Nanobody variants against Paenibacillus ComN

The target was the post-transcriptional regulator ComN from Paenibacillus.

Target sequence: MAMEELTNAELTEVIETLCESKAEEFRLLGYENVTSDEIWDCLGHKYDQQGMPKLHELVSDILSMRVNQFMNYVTMSSYKSAPDTWNQAPLDQS

Starting nanobody sequence: EVQLLESGGGEVQPGGSLRLSCAASGFPFIFYSLSWYRQAPGKQREWVSTISGSGRTYYAESVKGRFTISRDNAKNTLYLQMSSLRAEDTAVYYCAKKRRAGSEPESSATSWGQGTLVTVKP

Predicted structure:
Amino acid sequence: MAMEELTNAELTEVIETLCESKAEEFRLLGYENVTSDEIWDCLGHKYDQQGMPKLHELVSDILSMRVNQFMNYVTMSSYKSAPDTWNQAPLDQS
Amino acid sequence: EVQLLESGGGEVQPGGSLRLSCAASGFPFIFYSLSWYRQAPGKQREWVSTISGSGRTYYAESVKGRFTISRDNAKNTLYLQMSSLRAEDTAVYYCAKKRRAGSEPESSATSWGQGTLVTVKP
């Protein structure tokens, strides 16, 4: 198959696949509650600071992400307050 | 420059439906969690819904089951489908780009649109 330019939908699917694979890697290392959303968020944080990467840089960043880098992000993200503040909504959410 | 442009607001009868849109530009849309907030006259702005980059959705209890957030990463567009509207849903609705997932105080959203007014007439 000839190499083709990725559509946005194909790019999103590739990123999701890589993030889920990375989340599974971290779960196998004992971090049982890691989700692909958290991997996505960690990347967004990185690129908010560094700007949008080229595709090969994005793929490399996901594949090379270390659990200590990720856990540092998660810890710092949660440190600002208790699980707070999406809305202070009643605790009866399902 | 980050831009968020809401549209789709209007007047509707109770029980009616509206779909809000937010056209986004100037940032790597697919990596951001995006949120809808609303502000009724004389009240503080309140969180309505969030969608993550991977597509997971979160809702305030007051709108759960009636509103559906979605995103189209190909069009850099965020949507809020509102159904079963009530008078209490009358507000200006804002699209917001989150500064950081999971760590943001509500007031730290990095960019906001100008809002679109939704009026539910008695």
């Amino acid at each position: 198959m000839a190499m083709e330019e990725l559509t946005n939908a194909e790019l999103t699917e590739v990123i999701e696949t890589l993030c889920e694979s990375k989340a599974e890697e971290f779960r196998l290392l004992g971090y049982e509650n890691v989700t692909s959303d958290e991997i996505w968020d960690c990347l967004g944080h990185k690129y908010d600071q560094q700007g949008m990467p080229k595709l090969h840089e994005l793929v490399s960043d996901i594949l090379s992400m270390r659990v200590n880098q990720f856990m540092n992000y998660v810890t710092m993200s949660s440190y600002k307050s208790a699980p707070d503040t999406w809305n202070q909504a009643p605790l009866d959410q399902s | 420059e980050v831009q968020l442009l809401e549209s789709g607001g209007g007047e509707v009868q109770p029980g009616g439906s509206l779909r809000l849109s937010c056209a986004a530009s100037g940032f790597p849309f697919i990596f951001y969690s995006l949120s809808w907030y609303r502000q009724a006259p004389g009240k503080q702005r309140e969180w309505v819904s969030t969608i993550s980059g991977s597509g997971r959705t979160y809702y305030a209890e007051s709108v759960k089951g009636r509103f559906t957030i979605s995103r189209d990463n190909a069009k850099n567009t965020l949507y809020l489908q509102m159904s079963s509207l009530r008078a209490e849903d009358t507000a200006v609705y804002y699209c917001a780009k989150k500064r950081r997932a999971g760590s943001e105080p509500e007031s730290s959203a990095t960019s906001w649109g100008q809002g679109t007014l939704v009026t539910v007439k008695p």

All structures and binding effects described here were predicted by computer, and none is an experimental finding.

Variant 1. Carrying P28V in CDR1, the binder was predicted to bind like the parent sequence (the best design so far, here the starting one). Proline had only grazed target M52. In a shifted pose, valine lay against target Y47 and made a backbone hydrogen bond to target D48. These contacts brought no clear benefit, and the swap was not kept.

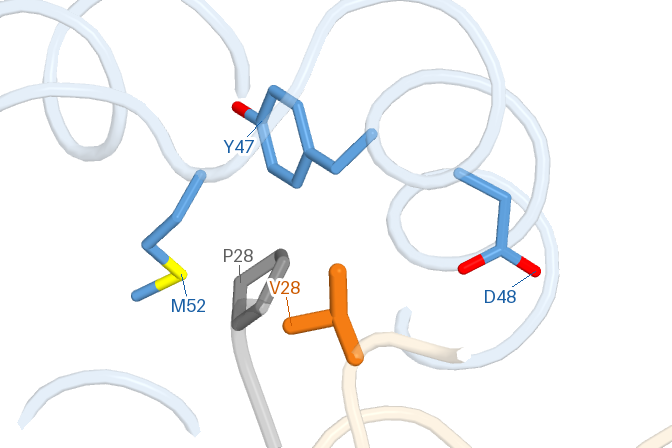
P28V beside target Y47, D48 and M52, with the old side chain in gray, the new one in orange and target residues in blue. Here and below, any dashes link polar atoms that lie close in one sampled model; the discussion ignores those that don't recur across predictions.

Variant 2. Introducing G102S into CDR3 left the predicted affinity about where it was. Glycine had made no lasting contact, and serine only brushed target E38. The pose moved, and binder N73 lost its hydrogen bond to target T12. The parent sequence stayed unchanged.

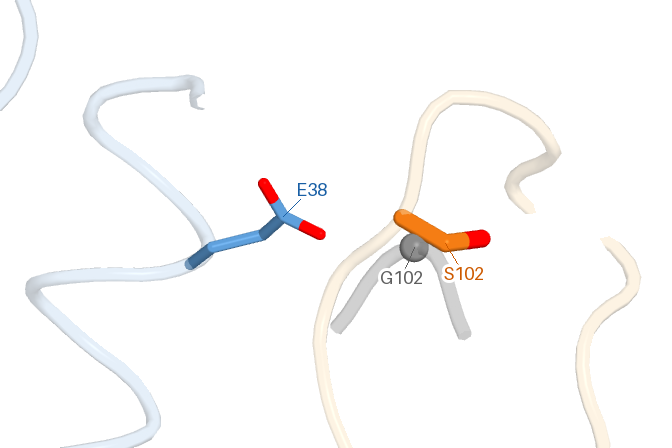
G102S near target E38, with the old binder laid onto the new pose.

Variant 3. Against the target, the variant with S54P and Y59T in CDR2 was predicted to perform better than the parent sequence. Proline gave up serine's hydrogen bond to target D37 but rested against target E16 as well as W40. Position 59 had no stable contact before or after. As the pose shifted, binder R56 gained a salt bridge to target E16 and a hydrogen bond to target S36, and binder Y58 bonded to target D37, while binder N73 let go of target T12. A better-seated CDR2 may explain the gain, though neither swap could be credited alone. Both were carried forward.

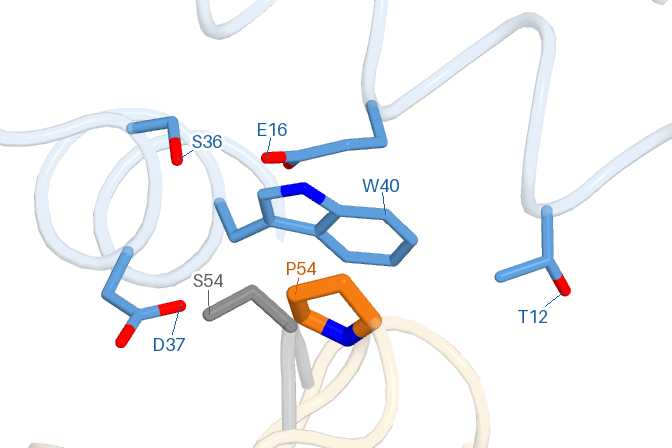
S54P with target T12, E16, S36, D37 and W40.

Variant 4. R56H in CDR2 was predicted to render the binder less potent at binding than the parent sequence. Arginine had formed salt bridges with target E16 and D37 and a hydrogen bond with target S36. Histidine held only D37, and in the altered pose binder I30 left target W40. Being shorter and mostly uncharged, histidine probably served this acidic patch poorly. R56 was retained.

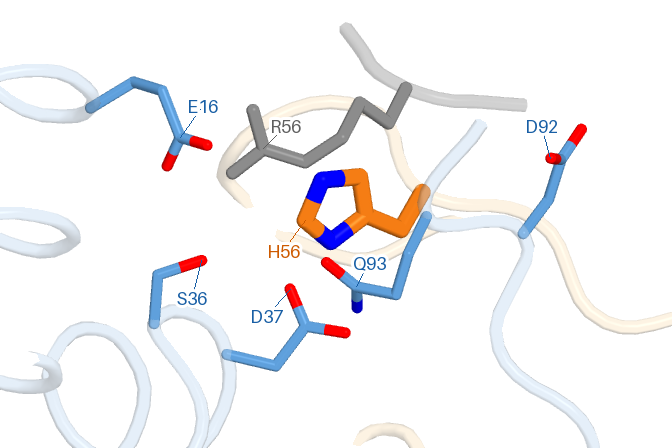
R56H with target E16, S36, D37, D92 and Q93.

Variant 5. With P54S in CDR2 and R100N in CDR3, the binder was expected to bind worse than the parent sequence. Serine recovered its hydrogen bond to target D37 but no longer leaned on target E16. Binder R100 had made a salt bridge to target E38 and a hydrogen bond to the backbone of target V74, whereas asparagine scarcely reached target D41. The pose changed and further contacts broke, including the salt bridge from binder K97 to target D48. Either swap could have been responsible, and both were dropped.

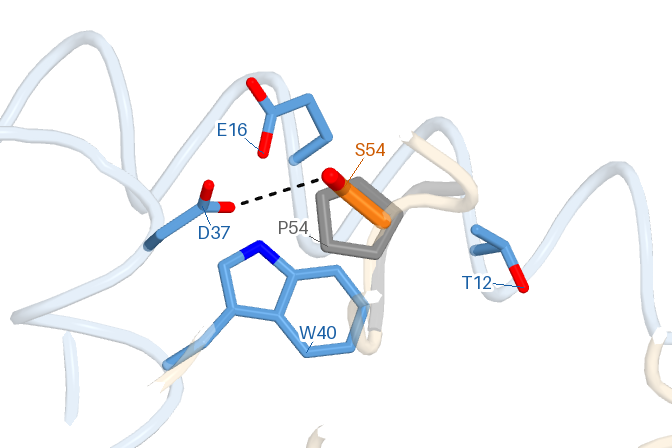
P54S with target T12, E16, D37 and W40.

Variant 6. Introducing Y32N into CDR1 greatly raised the predicted affinity. Tyrosine had lain against target G44 and D48, hydrogen bonding to the G44 backbone; asparagine bonded to D48 instead. In the new pose, binder P28, I30 and F31 gained packing against target G51, M52 and P53, respectively. The smaller polar side chain probably let CDR1 settle onto this target loop. Y32N joined the parent sequence.

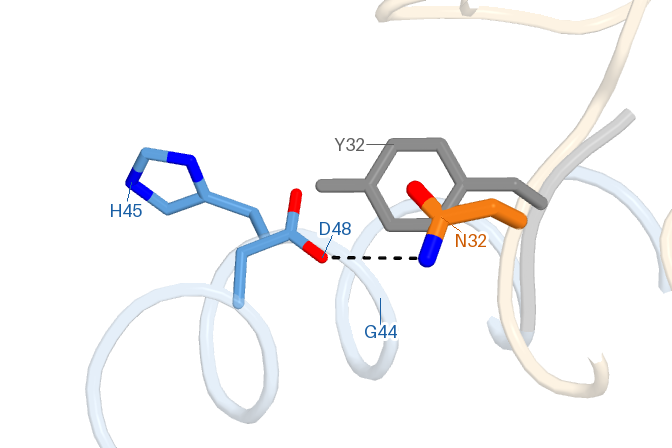
Y32N with target G44, H45 and D48.

Variant 7. The variant combining P54R and R56Y in CDR2 performed worse against the target than the parent sequence in the predictions. The new arginine took over the salt bridges to target E16 and D37 and the hydrogen bond to target S36, while tyrosine at 56 only skimmed D37. Binder I30 also moved from target M52 to target I15 and W40. Reaching the same partners from another position apparently did not replace R56, although the two effects were not separated. Neither swap was kept.

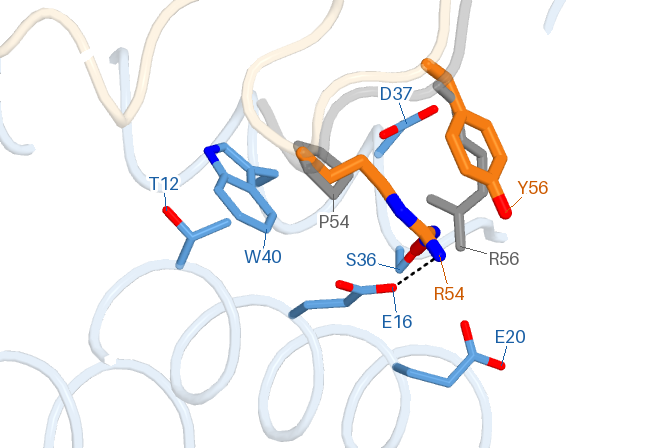
P54R and R56Y with target T12, E16, E20, S36, D37 and W40.

Variant 8. P54G in CDR2 made the binder, as modelled, more potent at binding than the parent sequence. Proline had pressed against target E16 and W40, whereas glycine made only glancing contact with these and target D37. The gains came along a target loop: binder W47 met target A89, binder R56 met target L91, and binder T57 paired backbone to backbone with target D92. Glycine's small size and backbone freedom may have allowed this fit. The swap was carried forward.

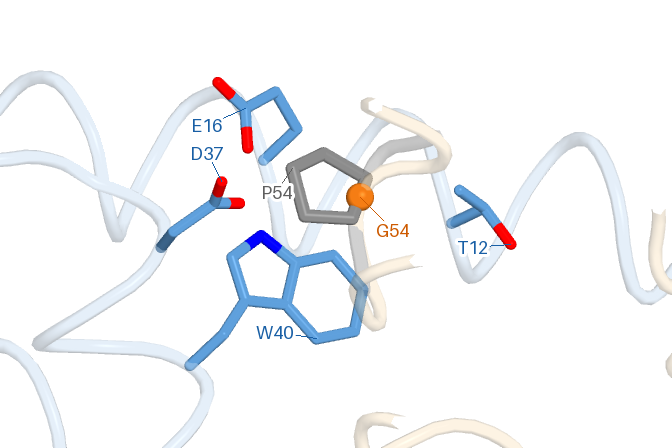
P54G with target T12, E16, D37 and W40.

Variant 9. Carrying G53W in CDR2 and S103Q in CDR3, the binder was predicted to bind far worse than the parent sequence. Binder G53 had lightly touched target T12 and W40, as had binder S103 with target S81 and T85. The variant could not be placed reliably, so its contacts were unknown. Tryptophan crowding the target helices was a plausible cause, but S103Q could have contributed. Both were discarded.

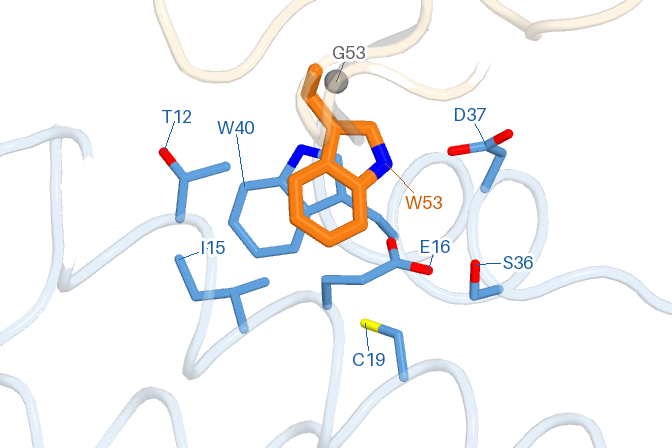
G53W with target T12, I15, E16, C19, S36, D37 and W40.

Variant 10. Putting R99I into CDR3 roughly preserved the computed affinity. Isoleucine kept the backbone hydrogen bond to target Y73 and the contact with target S77, and exchanged packing against target K80 for target Y73 and M76. Binder S108 reached target S81, but the contacts of binder W47, R56 and T57 gained with P54G disappeared. Gains and losses may have cancelled, and R99 stayed.

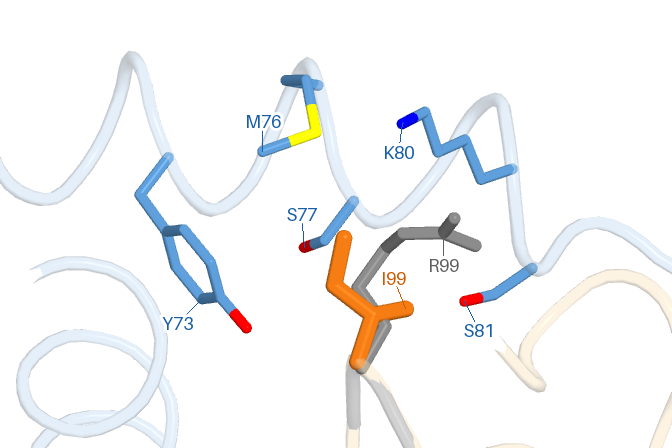
R99I with target Y73, M76, S77, K80 and S81.

Variant 11. Against the target, the CDR2 variant Y58K was predicted to perform on par with the parent sequence. Tyrosine had hydrogen bonded to target D37, lain against target A89 and L91, and made a backbone hydrogen bond to target D92. Lysine found no steady partner, and binder W47, R56 and T57 also lost contacts with that loop, while binder I30 gained one with target I15. The contacts did not explain why so much loss cost so little. Y58 was retained.

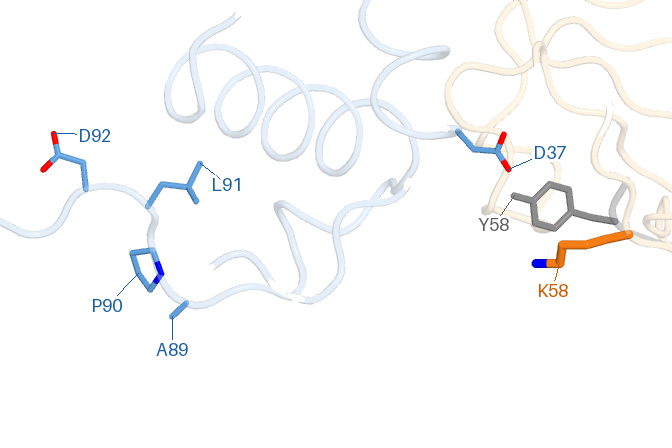
Y58K with target D37, A89, P90, L91 and D92.

Variant 12. G53L in CDR2 was predicted to leave the binder far less potent at binding than the parent sequence. Glycine had sat just within reach of target T12 and W40, and with leucine no dependable pose emerged. Together with the G53W result, this single swap suggested that the position lacked room for a large side chain or needed a backbone shape that glycine adopts easily. G53 stayed.

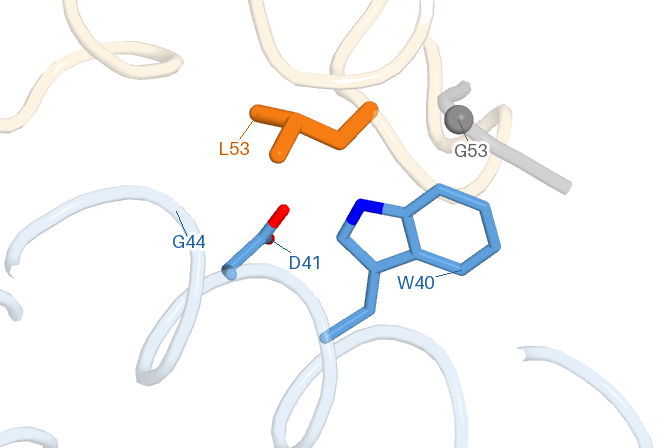
G53L with target W40, D41 and G44.

Variant 13. Carrying R56K in CDR2, the binder was expected to bind more weakly than the parent sequence. Lysine still rested on target D37 but lacked arginine's salt bridges to target E16 and D37, its hydrogen bond to target S36 and its contact with target L91. Binder W47 and T57 also lost contacts with target A89 and D92. Positive charge alone seemed insufficient, probably because arginine's broad guanidinium group can engage several partners at once. The swap was dropped.

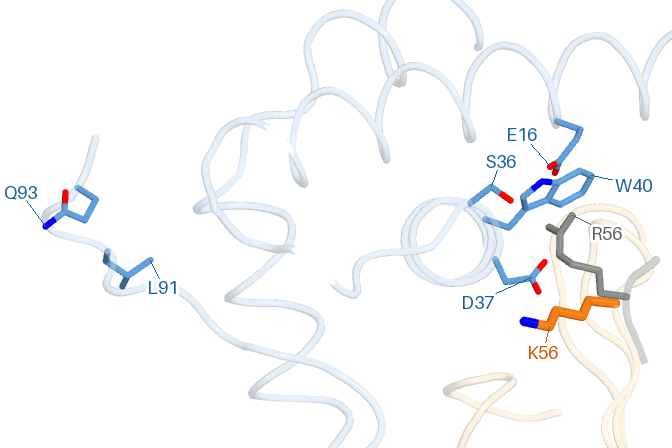
R56K with target E16, S36, D37, W40, L91 and Q93.

Variant 14. Introducing G54Y into CDR2 sharply lowered the predicted affinity. Glycine had fitted beside target E16, D37 and W40 with little contact, and the tyrosine variant had no trustworthy placement. Serine, proline and flexible arginine had all been accommodated here in earlier backgrounds, so the difficulty may have been the rigid bulk of an aromatic ring. G54 was kept.

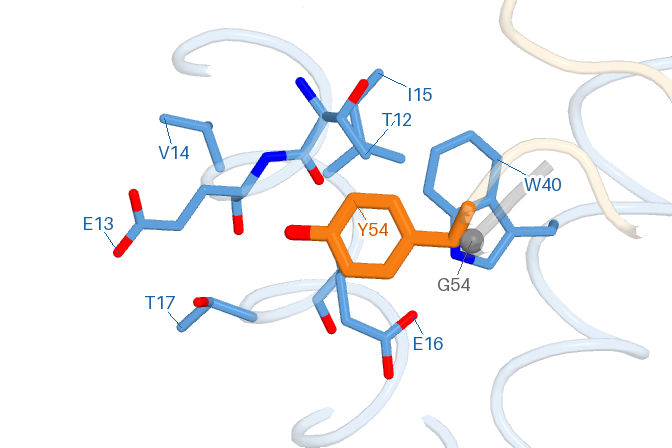
G54Y with target T12 through T17 and W40, the variant laid onto the earlier design's pose.

Variant 15. The variant with Y58W in CDR2 and K97N in CDR3 was predicted to perform far worse against the target than the parent sequence. Tryptophan held none of tyrosine's contacts with target D37, A89, L91 and D92, and asparagine lost lysine's salt bridge to target D48. The pose shifted, taking binder P28 and F31 off target G51 and P53. Since Y58K had been tolerated, K97N was a reasonable suspect, but tryptophan's bulk could also have mattered. Neither was adopted.

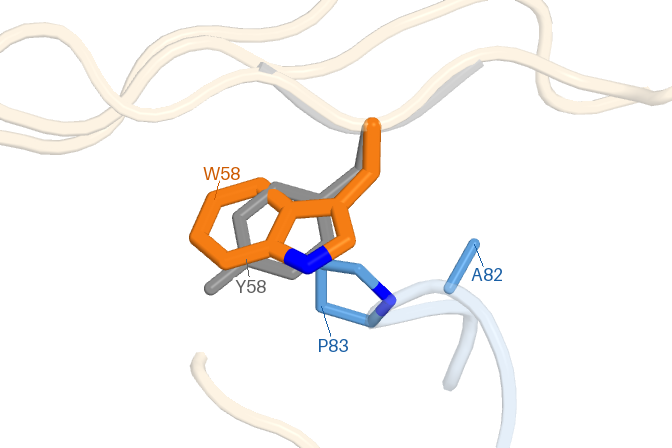
Y58W with target A82 and P83, the old binder laid onto the new pose.

Variant 16. T57Y in CDR2 and S103Y in CDR3 together rendered the modelled binder less potent at binding than the parent sequence. Tyrosine at 57 kept the backbone pairing with target D92 and reached target Q93, but lacked threonine's additional hydrogen bond to D92. Tyrosine at 103 lost serine's faint contact with target S81 and T85. The missing hydrogen bond may have contributed, though neither swap was tested alone. Both were set aside.

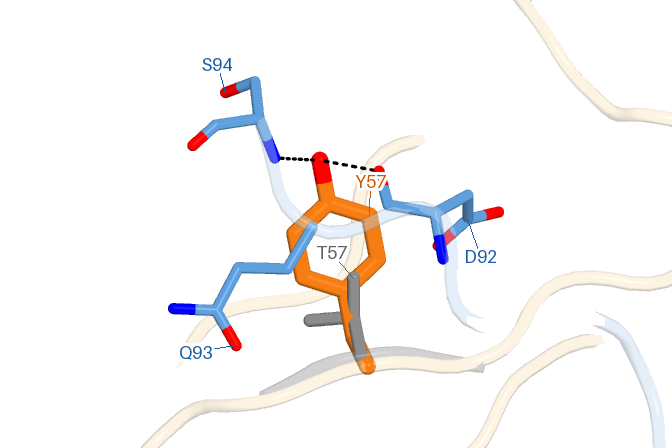
T57Y with target D92, Q93 and S94.

Variant 17. With S52H in CDR2, the binder was predicted to bind far worse than the parent sequence. Serine had sat against target D37 and hydrogen bonded to it. Histidine also engaged D37 and added target D41 and W40, but binder R56 lost its salt bridge to target E16, binder F31 left target W40, and binder W47 left target A89. The larger residue probably made its contacts at the expense of more valuable ones. S52 was retained.

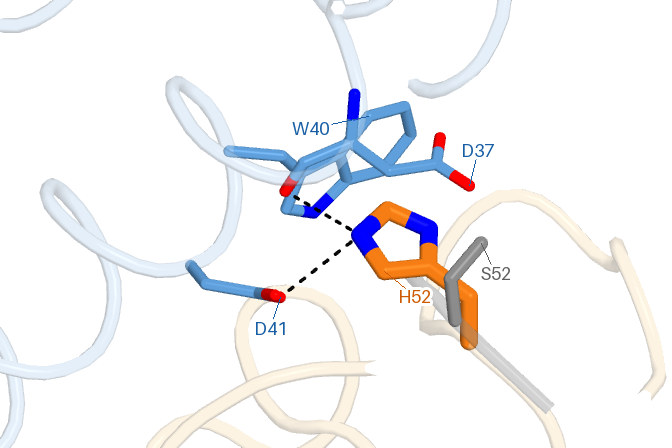
S52H with target D37, W40 and D41.

Variant 18. Introducing F31T into CDR1 greatly reduced the computed affinity. Phenylalanine had filled a largely hydrophobic site formed by target I15, W40, Y47, M52, P53 and L58. With threonine, no reliable complex was obtained, presumably because a small polar side chain could not anchor the binder there. The swap was not kept.

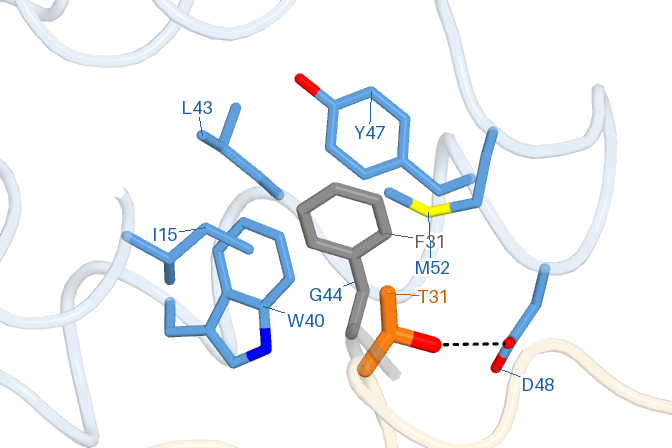
F31T with target I15, W40, L43, G44, Y47, D48 and M52.

The best design overall was variant 8, which differed from the start by Y32N, S54G and Y59T and was predicted to bind far better.

Final sequence: EVQLLESGGGEVQPGGSLRLSCAASGFPFIFNSLSWYRQAPGKQREWVSTISGGGRTYTAESVKGRFTISRDNAKNTLYLQMSSLRAEDTAVYYCAKKRRAGSEPESSATSWGQGTLVTVKP

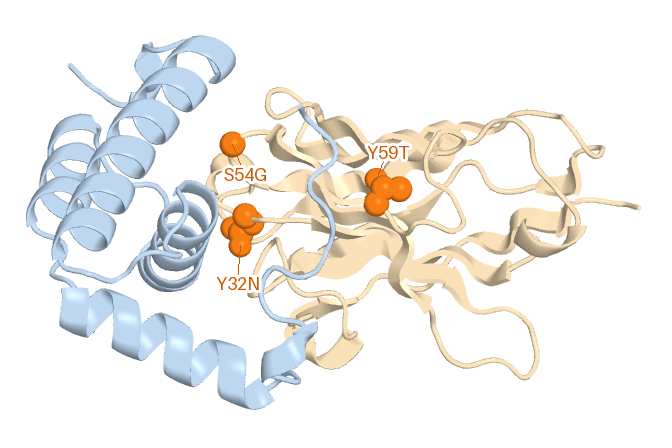
The whole final complex, with the target in pale blue, the binder in pale orange and the changes Y32N, S54G and Y59T as orange spheres.

The predictions favored a binder with a large hydrophobic side chain at 31, here phenylalanine, seated among target I15, W40, Y47 and M52. Beside it they preferred compact, polar N32 to tyrosine, facing target D48. At the acidic patch of target E16 and D37, they favored arginine specifically at binder position 56, a small hydrogen-bonding serine at 52, and glycines at 53 and 54. Binder K97 and R100 supplied positive charge opposite target D48 and E38, and binder T57 and T59 hydrogen bonded to target D92, although none of these positions was swapped alone. Binder positions 28, 58, 99 and 102 each tolerated a swap without clear gain. The changes to avoid were shrinking F31, replacing R56 even with lysine, and adding bulk at 52 to 54, however many new contacts the larger residue appeared to offer.